An aspartate on a helix, its negative charge close to a patch of leucines, marks this site on the probable transcription termination protein NusA from an Altiarchaeales archaeon. The binder was a nanobody of 113 residues. Every structure and every effect on binding described here was predicted by computer, and none was measured.

Target sequence: MSRIKISADDLQLIKLFEKTTGARVKDCVHGEGAIGFIVAEGDMGLAIGKNGSKIKKVKDAMKSNIIVVEYSDNESNFLKNIFHPVPVKKLDLTMQDGKKSAKIQVAKKDRGKAIGEGGVKIKMARIIAERHHNIAEIILQTV

Starting nanobody: DVQLQASGGGSVQAGGSLRLSCVASQNISRFPFVGWYRQVPGSQRERVALIFRELAMYAGSVEGRFTISRDNAKNSIYLQMNNLKPEDSAVYYCRATRNTEYWGQGTQVTVSS

Structure prediction before any mutation:
Amino acid sequence: MSRIKISADDLQLIKLFEKTTGARVKDCVHGEGAIGFIVAEGDMGLAIGKNGSKIKKVKDAMKSNIIVVEYSDNESNFLKNIFHPVPVKKLDLTMQDGKKSAKIQVAKKDRGKAIGEGGVKIKMARIIAERHHNIAEIILQTV
Amino acid sequence: DVQLQASGGGSVQAGGSLRLSCVASQNISRFPFVGWYRQVPGSQRERVALIFRELAMYAGSVEGRFTISRDNAKNSIYLQMNNLKPEDSAVYYCRATRNTEYWGQGTQVTVSS
């Protein structure tokens, strides 16, 4: 697994996030319309805080939409974590032309939440999945 | 490609003030990160102040004394330096980052006792 490289600028955002929440942060990713923070396994509760109090402070400080993802060494669990709290009904990982592809099935009622307003969630999901597990493609389907 | 032109350095007595300016050749609103760094010969450049969008962050050694700002209409980044100390003497570099980092040419600040 290649080591993730984090810019000096993003390290400052990580430090602010960690100081605000107490959660250990593994990565900071910039997407269209949101900043993604990958927190260490087990630290999701710290990152969100009681009634969302900690994540609200981060959003206010950064004047940005924040997406928090719990890290996992397991590709399938990590993909499910990206879409949390939307339940993933089925997940298939395949190799196509030397590239990993993830097919993710959610309930029809959850499609909008999985995509996010303006596609923010699905766009972030694609960046994070490629960066951490070399997943080149995410195909979202409904059941 | 973007060019950054730093200015405003000079010599000042301890306790004095200086205002550094950095003018960009392109609209600086395109850069999520803008900032000021400084370097003393023989040392690495150290971050002095950084703006991410509207959030200003400072090195502990300058917090309360320095203020970073940006003026998108003038394509400019500023560093107001108050209560200057001899240890603030350095070459100050402005920086803007989006996908690639861009640096100004530097401006010398010298603070005498």
């Amino acid at each position: 697994m290649s080591r993730i490289k984090i810019s000096a600028d993003d390290l400052q955002l990580i430090k602010l996030f960690e100081k605000t929440t107490g959660a250990r942060v593994k990565d900071c990713v910039h997407g269209e319309g949101a900043i993604g923070f990958i927190v260490a396994e087990g630290d999701m509760g710290l990152a969100i805080g009681k009634n969302g109090s900690k994540i609200k402070k981060v959003k206010d400080a950064m004047k940005s939409n924040i997406i928090v993802v719990e890290y996992s060494d397991n590709e399938s669990n990590f993909l499910k974590n990206i879409f949390h709290p939307v339940p993933v009904k089925k997940l298939d990982l395949t190799m196509q032309d030397g590239k990993k592809s993830a097919k993710i099935q959610v309930a029809k009622k959850d499609r909008g939440k999985a995509i996010g307003e303006g596609g923010v969630k699905i766009k972030m999901a694609r960046i994070i999945a490629e960066r951490h597990h070399n997943i080149a493609e995410i195909i979202l389907q409904t059941v | 490609d973007v060019q950054l032109q730093a200015s405003g350095g000079g010599s000042v007595q301890a306790g004095g003030s200086l205002r550094l300016s950095c003018v960009a050749s392109q609209n600086i609103s395109r850069f999520p990160f803008v900032g000021w760094y400084r370097q003393v010969p023989g040392s690495q450049r150290e971050r002095v102040a950084l703006i991410f969008r509207e959030l200003a962050m400072y090195a502990g050694s300058v917090e309360g004394r320095f203020t970073i700002s940006r003026d998108n209409a003038k394509n400019s980044i500023y560093l107001q330096m108050n209560n200057l100390k001899p240890e603030d003497s350095a070459v100050y570099y402005c920086r803007a980052t989006r996908n690639t980092e861009y640096w100004g040419q530097g401006t010398q600040v010298t603070v005498s006792s």

Positions are counted straight along each chain, without an antibody numbering scheme. In the starting model, that aspartate, the target's D9, formed a salt bridge with the nanobody's R95 and a hydrogen bond with T97, both in CDR3. The nanobody's F33, L50, F52, L55 and M57 lay along a surface made up of the target's D9, Q12, L13, L16, H30 and I35. Its R47 hydrogen-bonded to the target's Q12, and its R53 to S64. Each candidate was made from the best design so far, the parent, and compared with it.

The first candidate combined L to D at position 55, in CDR2, with T to Q at position 97, in CDR3. It ranked far worse. L55 had rested on the target's L16 and T97 had bonded to D9, but the variant could not be placed reliably on the target. Putting a charge against a leucine is usually costly, although either substitution could have been responsible.

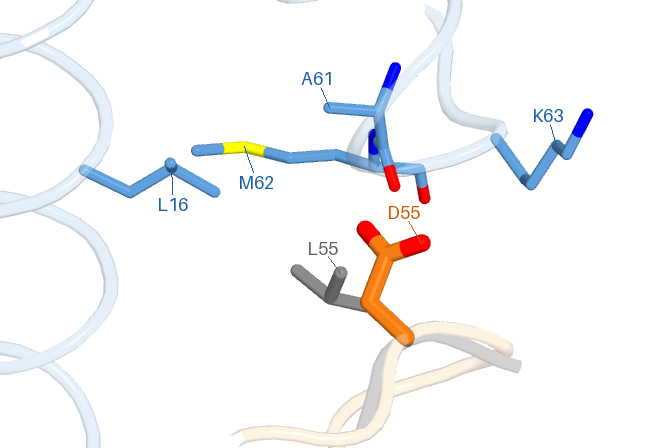
L to D at position 55, laid onto the parent's pose near the target's L16, A61, M62 and K63, with the old side chain gray, the new one orange and target residues blue. In every panel, a dashed line is a polar contact in that particular model; the description keeps to bonds found in a majority of the models.

Next came F to L at position 52, in CDR2, which was predicted to bind far more weakly. The phenylalanine had spanned the target's L13, H30 and I35, and with leucine there was no convincing bound arrangement. Both side chains are hydrophobic, so the size and flat face of the ring probably mattered.

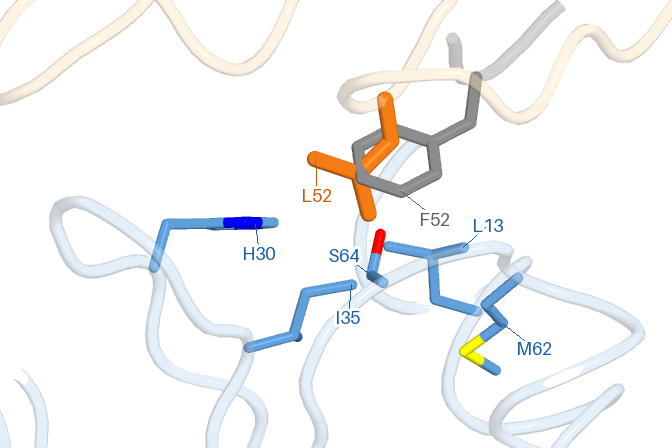
F to L at position 52, with the target's L13, H30, I35, M62 and S64.

With R to K at position 53, also in CDR2, the nanobody was expected to be a stronger binder. Lysine kept the hydrogen bond to the target's S64 and added one to the backbone of K63. The positive charge was unchanged, which suggests that the compact amino group suited this target loop better than arginine's broad tip. This candidate became the parent.

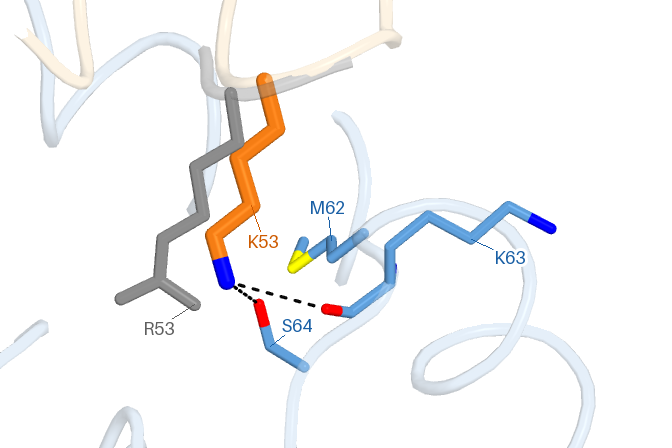
R to K at position 53, beside the target's M62, K63 and S64.

Changing L to P at position 55 was expected to reduce affinity sharply. Where leucine had touched the target's L16, proline left the whole complex without a dependable model. It has less reach and constrains the backbone, and either property may have disturbed CDR2.

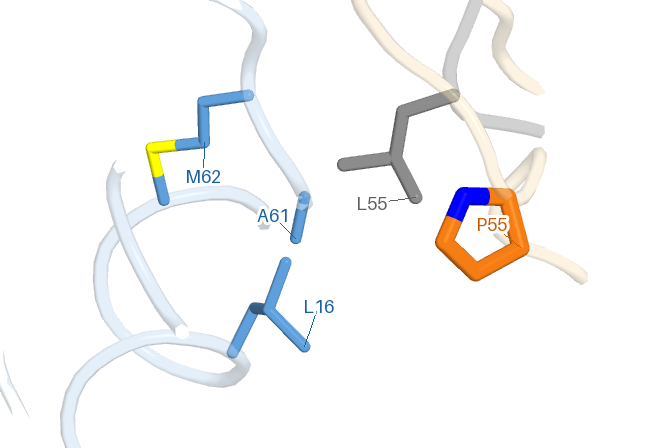
L to P at position 55, laid onto the parent's pose near the target's L16, A61 and M62.

In CDR1, P to R at position 32 ranked better. Proline had made no lasting contact with the target, whereas arginine lay against H30, on a strand. The nanobody's T97 also regained its hydrogen bond to D9, which the parent had lacked. A long side chain apparently brought more of the target within reach, and R32 was carried forward.

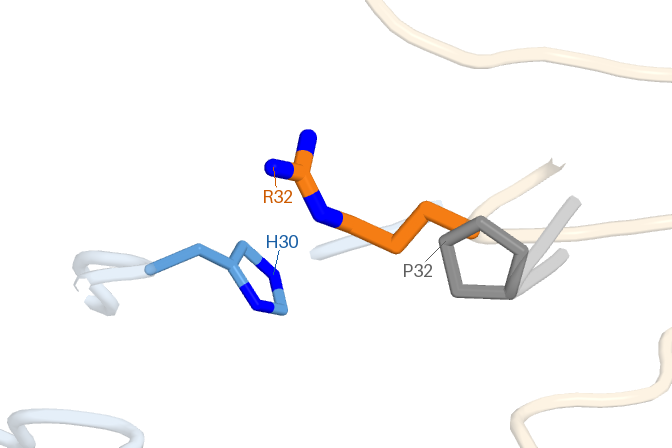
P to R at position 32, next to the target's H30.

Another candidate paired L to I at position 55 with R to W at position 95, in CDR3. It was predicted to bind much more weakly, and no trustworthy pose emerged. Tryptophan cannot replace the salt bridge from R95 to the target's D9, and isoleucine presents a different shape to L16. Their separate effects remained unknown.

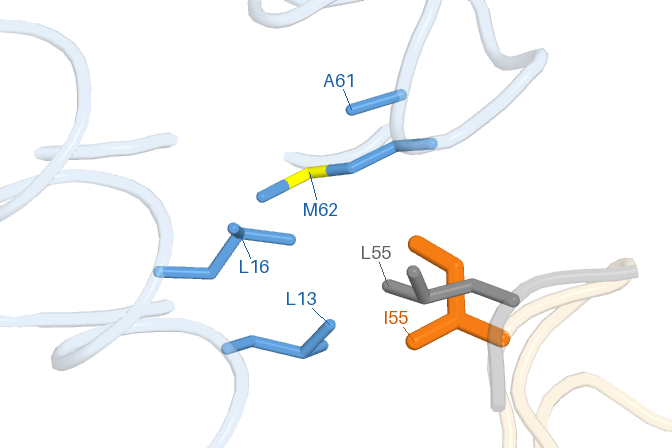
L to I at position 55, with the target's L13, L16, A61 and M62.

E to V at position 54 together with L to V at position 55, both in CDR2, ranked far below the parent. V54 still leaned on the target's K63, as the glutamate had, though without a negative charge to complement the lysine. V55 touched M62 and no longer met L16, so it had stayed at the interface but changed partners.

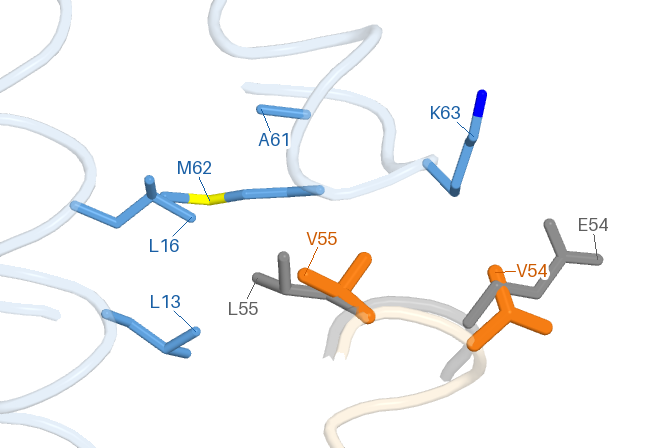
E to V at position 54 and L to V at position 55, near the target's L13, L16, A61, M62 and K63.

The substitution K to D at position 53 was expected to make a much weaker binder. Lysine had bonded to the target's S64 and the backbone of K63, and with aspartate the binding mode became uncertain. Aspartate is short and, unlike lysine or arginine, cannot normally donate a hydrogen bond from its side chain, which may explain the loss.

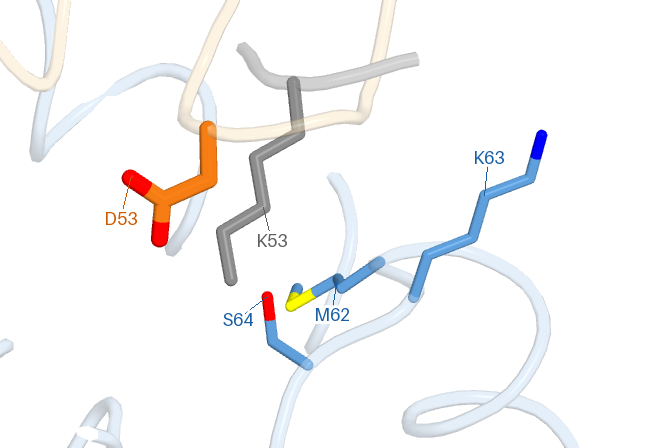
K to D at position 53, with the target's M62, K63 and S64.

On its own, L to V at position 55 was predicted to bind far more weakly. Valine again traded the target's L16 for M62, and the neighboring E54 lost its contact with K63. Removing a single carbon was therefore enough for a large predicted loss, with no change at position 54. Valine, which branches close to the backbone, seemed too short to reach L16.

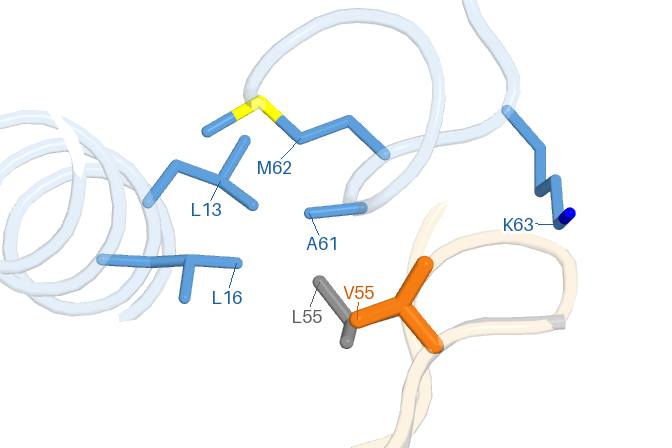
L to V at position 55, among the target's L13, L16, A61, M62 and K63.

Back in CDR1, R to L at position 32 ranked worse. Leucine still lay against the target's H30, but the contact from E54 to K63 and the hydrogen bond from T97 to D9 both disappeared. Touching the histidine was evidently not enough, and arginine may have helped to seat the nanobody as a whole.

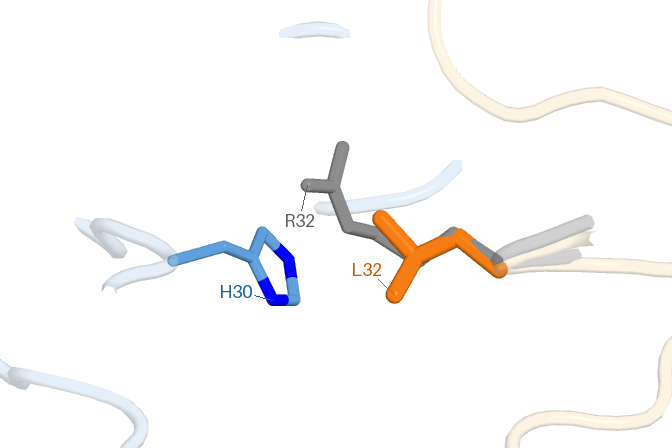
R to L at position 32, beside the target's H30.

V to L at position 34, in CDR1, combined with M to F at position 57, in CDR2, was expected to enhance affinity. Neither residue at position 34 made steady contact with the target, while F57 covered Q12 and L13 just as methionine had. Elsewhere, the framework residue R47 exchanged its hydrogen bond to Q12 for one to the backbone of A8 and formed a salt bridge with D9. L55 picked up the target's A61, and T97 let go of D9.

A rigid ring might fit the helix more snugly, or L34 might have adjusted the nanobody from within, but neither was tested alone. Both substitutions passed into the new parent, in which R32 also hydrogen-bonded to H30 and L55 touched M62 as well.

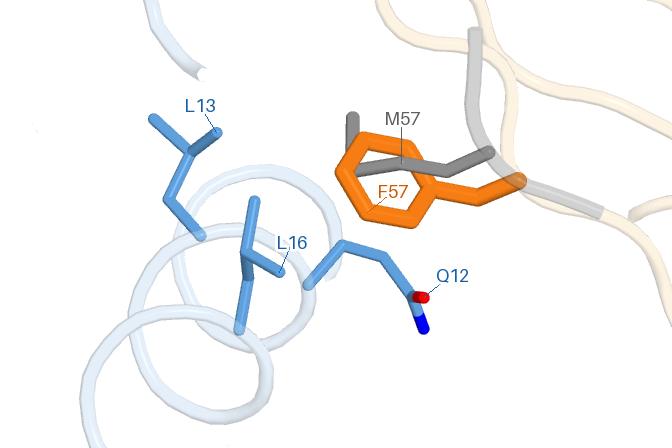
M to F at position 57, with the target's Q12, L13 and L16.

A candidate carrying R to S at position 32 and L to F at position 50, in CDR2, was expected to be a far weaker binder. R32 had engaged the target's H30 and L50 had fitted against D9 and Q12, but the variant had no well-defined position on the target. Serine may have fallen short, the ring may have crowded the helix, or both.

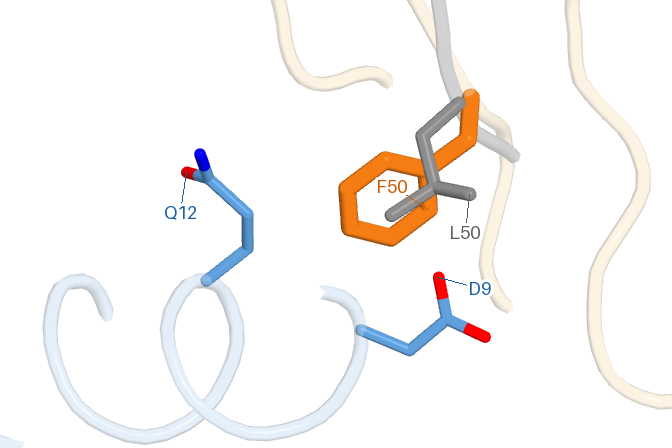
L to F at position 50, near the target's D9 and Q12.

R to Y at position 32 with F to D at position 33, both in CDR1, ranked much worse. This variant also gave no reliable model of the complex. It gave up the arginine that bonded to the target's H30 and put a negative charge where F33 had covered D9 and L13. Repulsion from D9 is a plausible cause, though the tyrosine could have contributed.

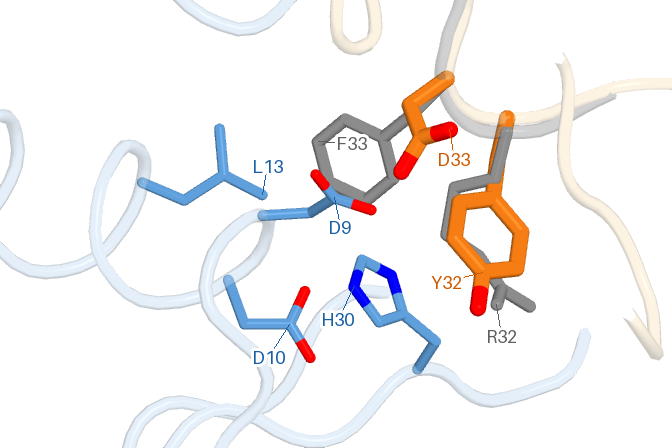
R to Y at position 32 and F to D at position 33, laid onto the parent's pose near the target's D9, D10, L13 and H30.

With R to K at position 32, the nanobody was predicted to bind more weakly. Lysine stayed against the target's H30 but lost the hydrogen bond, and a new contact between F33 and H30 did not make up the difference. Since lysine and leucine both trailed arginine here, its longer reach and flat, hydrogen-bonding tip probably offered something that charge or bulk alone did not.

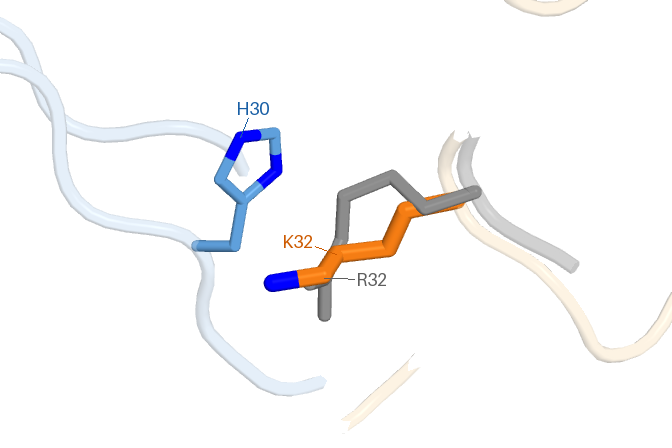
R to K at position 32, next to the target's H30.

The substitution L to F at position 55 was expected to reduce affinity greatly. Phenylalanine kept the target's L16 but lost A61 and M62, and the nearby K53 lost its hydrogen bonds to S64 and the K63 backbone. The ring may have pushed this part of CDR2 away. With smaller side chains also faring badly, the position appeared to select for leucine's particular shape.

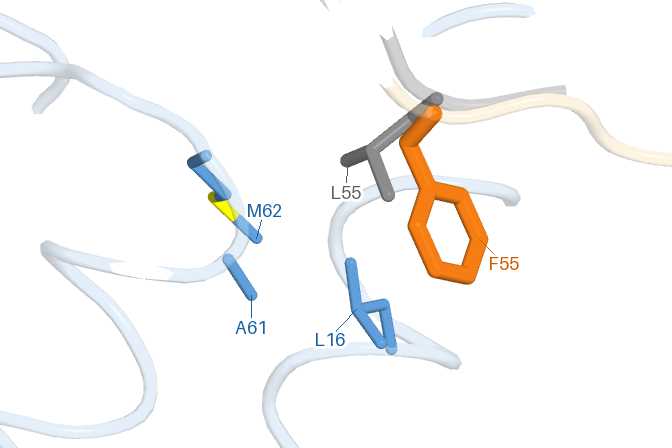
L to F at position 55, with the target's L16, A61 and M62.

The best design overall carried four substitutions: P to R at position 32, V to L at position 34, R to K at position 53 and M to F at position 57. It ranked far better than the starting nanobody, and its interface was predicted with confidence.

Final nanobody: DVQLQASGGGSVQAGGSLRLSCVASQNISRFRFLGWYRQVPGSQRERVALIFKELAFYAGSVEGRFTISRDNAKNSIYLQMNNLKPEDSAVYYCRATRNTEYWGQGTQVTVSS

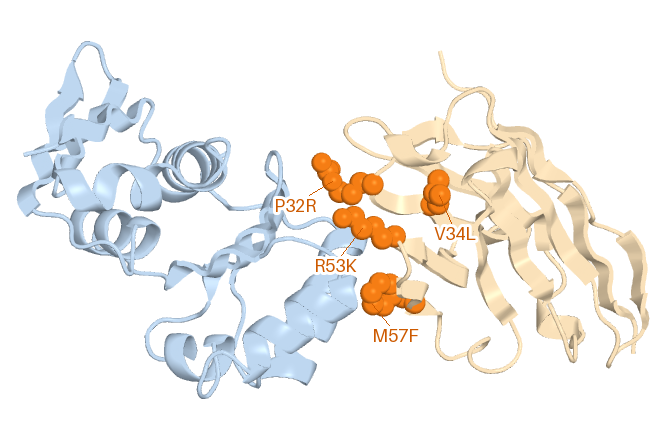
The whole final complex, with the target pale blue, the nanobody pale orange and the side chains that differ from the start shown as orange spheres.

For this target, the predictions favor a hydrophobic center with well-placed positive side chains around it. The center needs an aromatic ring at the binder's position 52, over the target's L13 and I35, and leucine at position 55, against L16, A61 and M62. The binder's F33, L50 and F57 complete the cover of the helix bearing D9, Q12 and L13, although none was tested alone and F57 was favored only in company with L34.

Around that center, the predictions favor arginine at position 32 for the target's H30 and lysine at position 53 for S64 and the K63 backbone, with R47 and R95 pairing with D9 in the best model. They argue against shrinking the ring at position 52, making position 55 smaller or bulkier, and putting an acid at position 53. Arginine and lysine should not be treated as interchangeable, since the predicted preference ran in opposite directions at positions 32 and 53.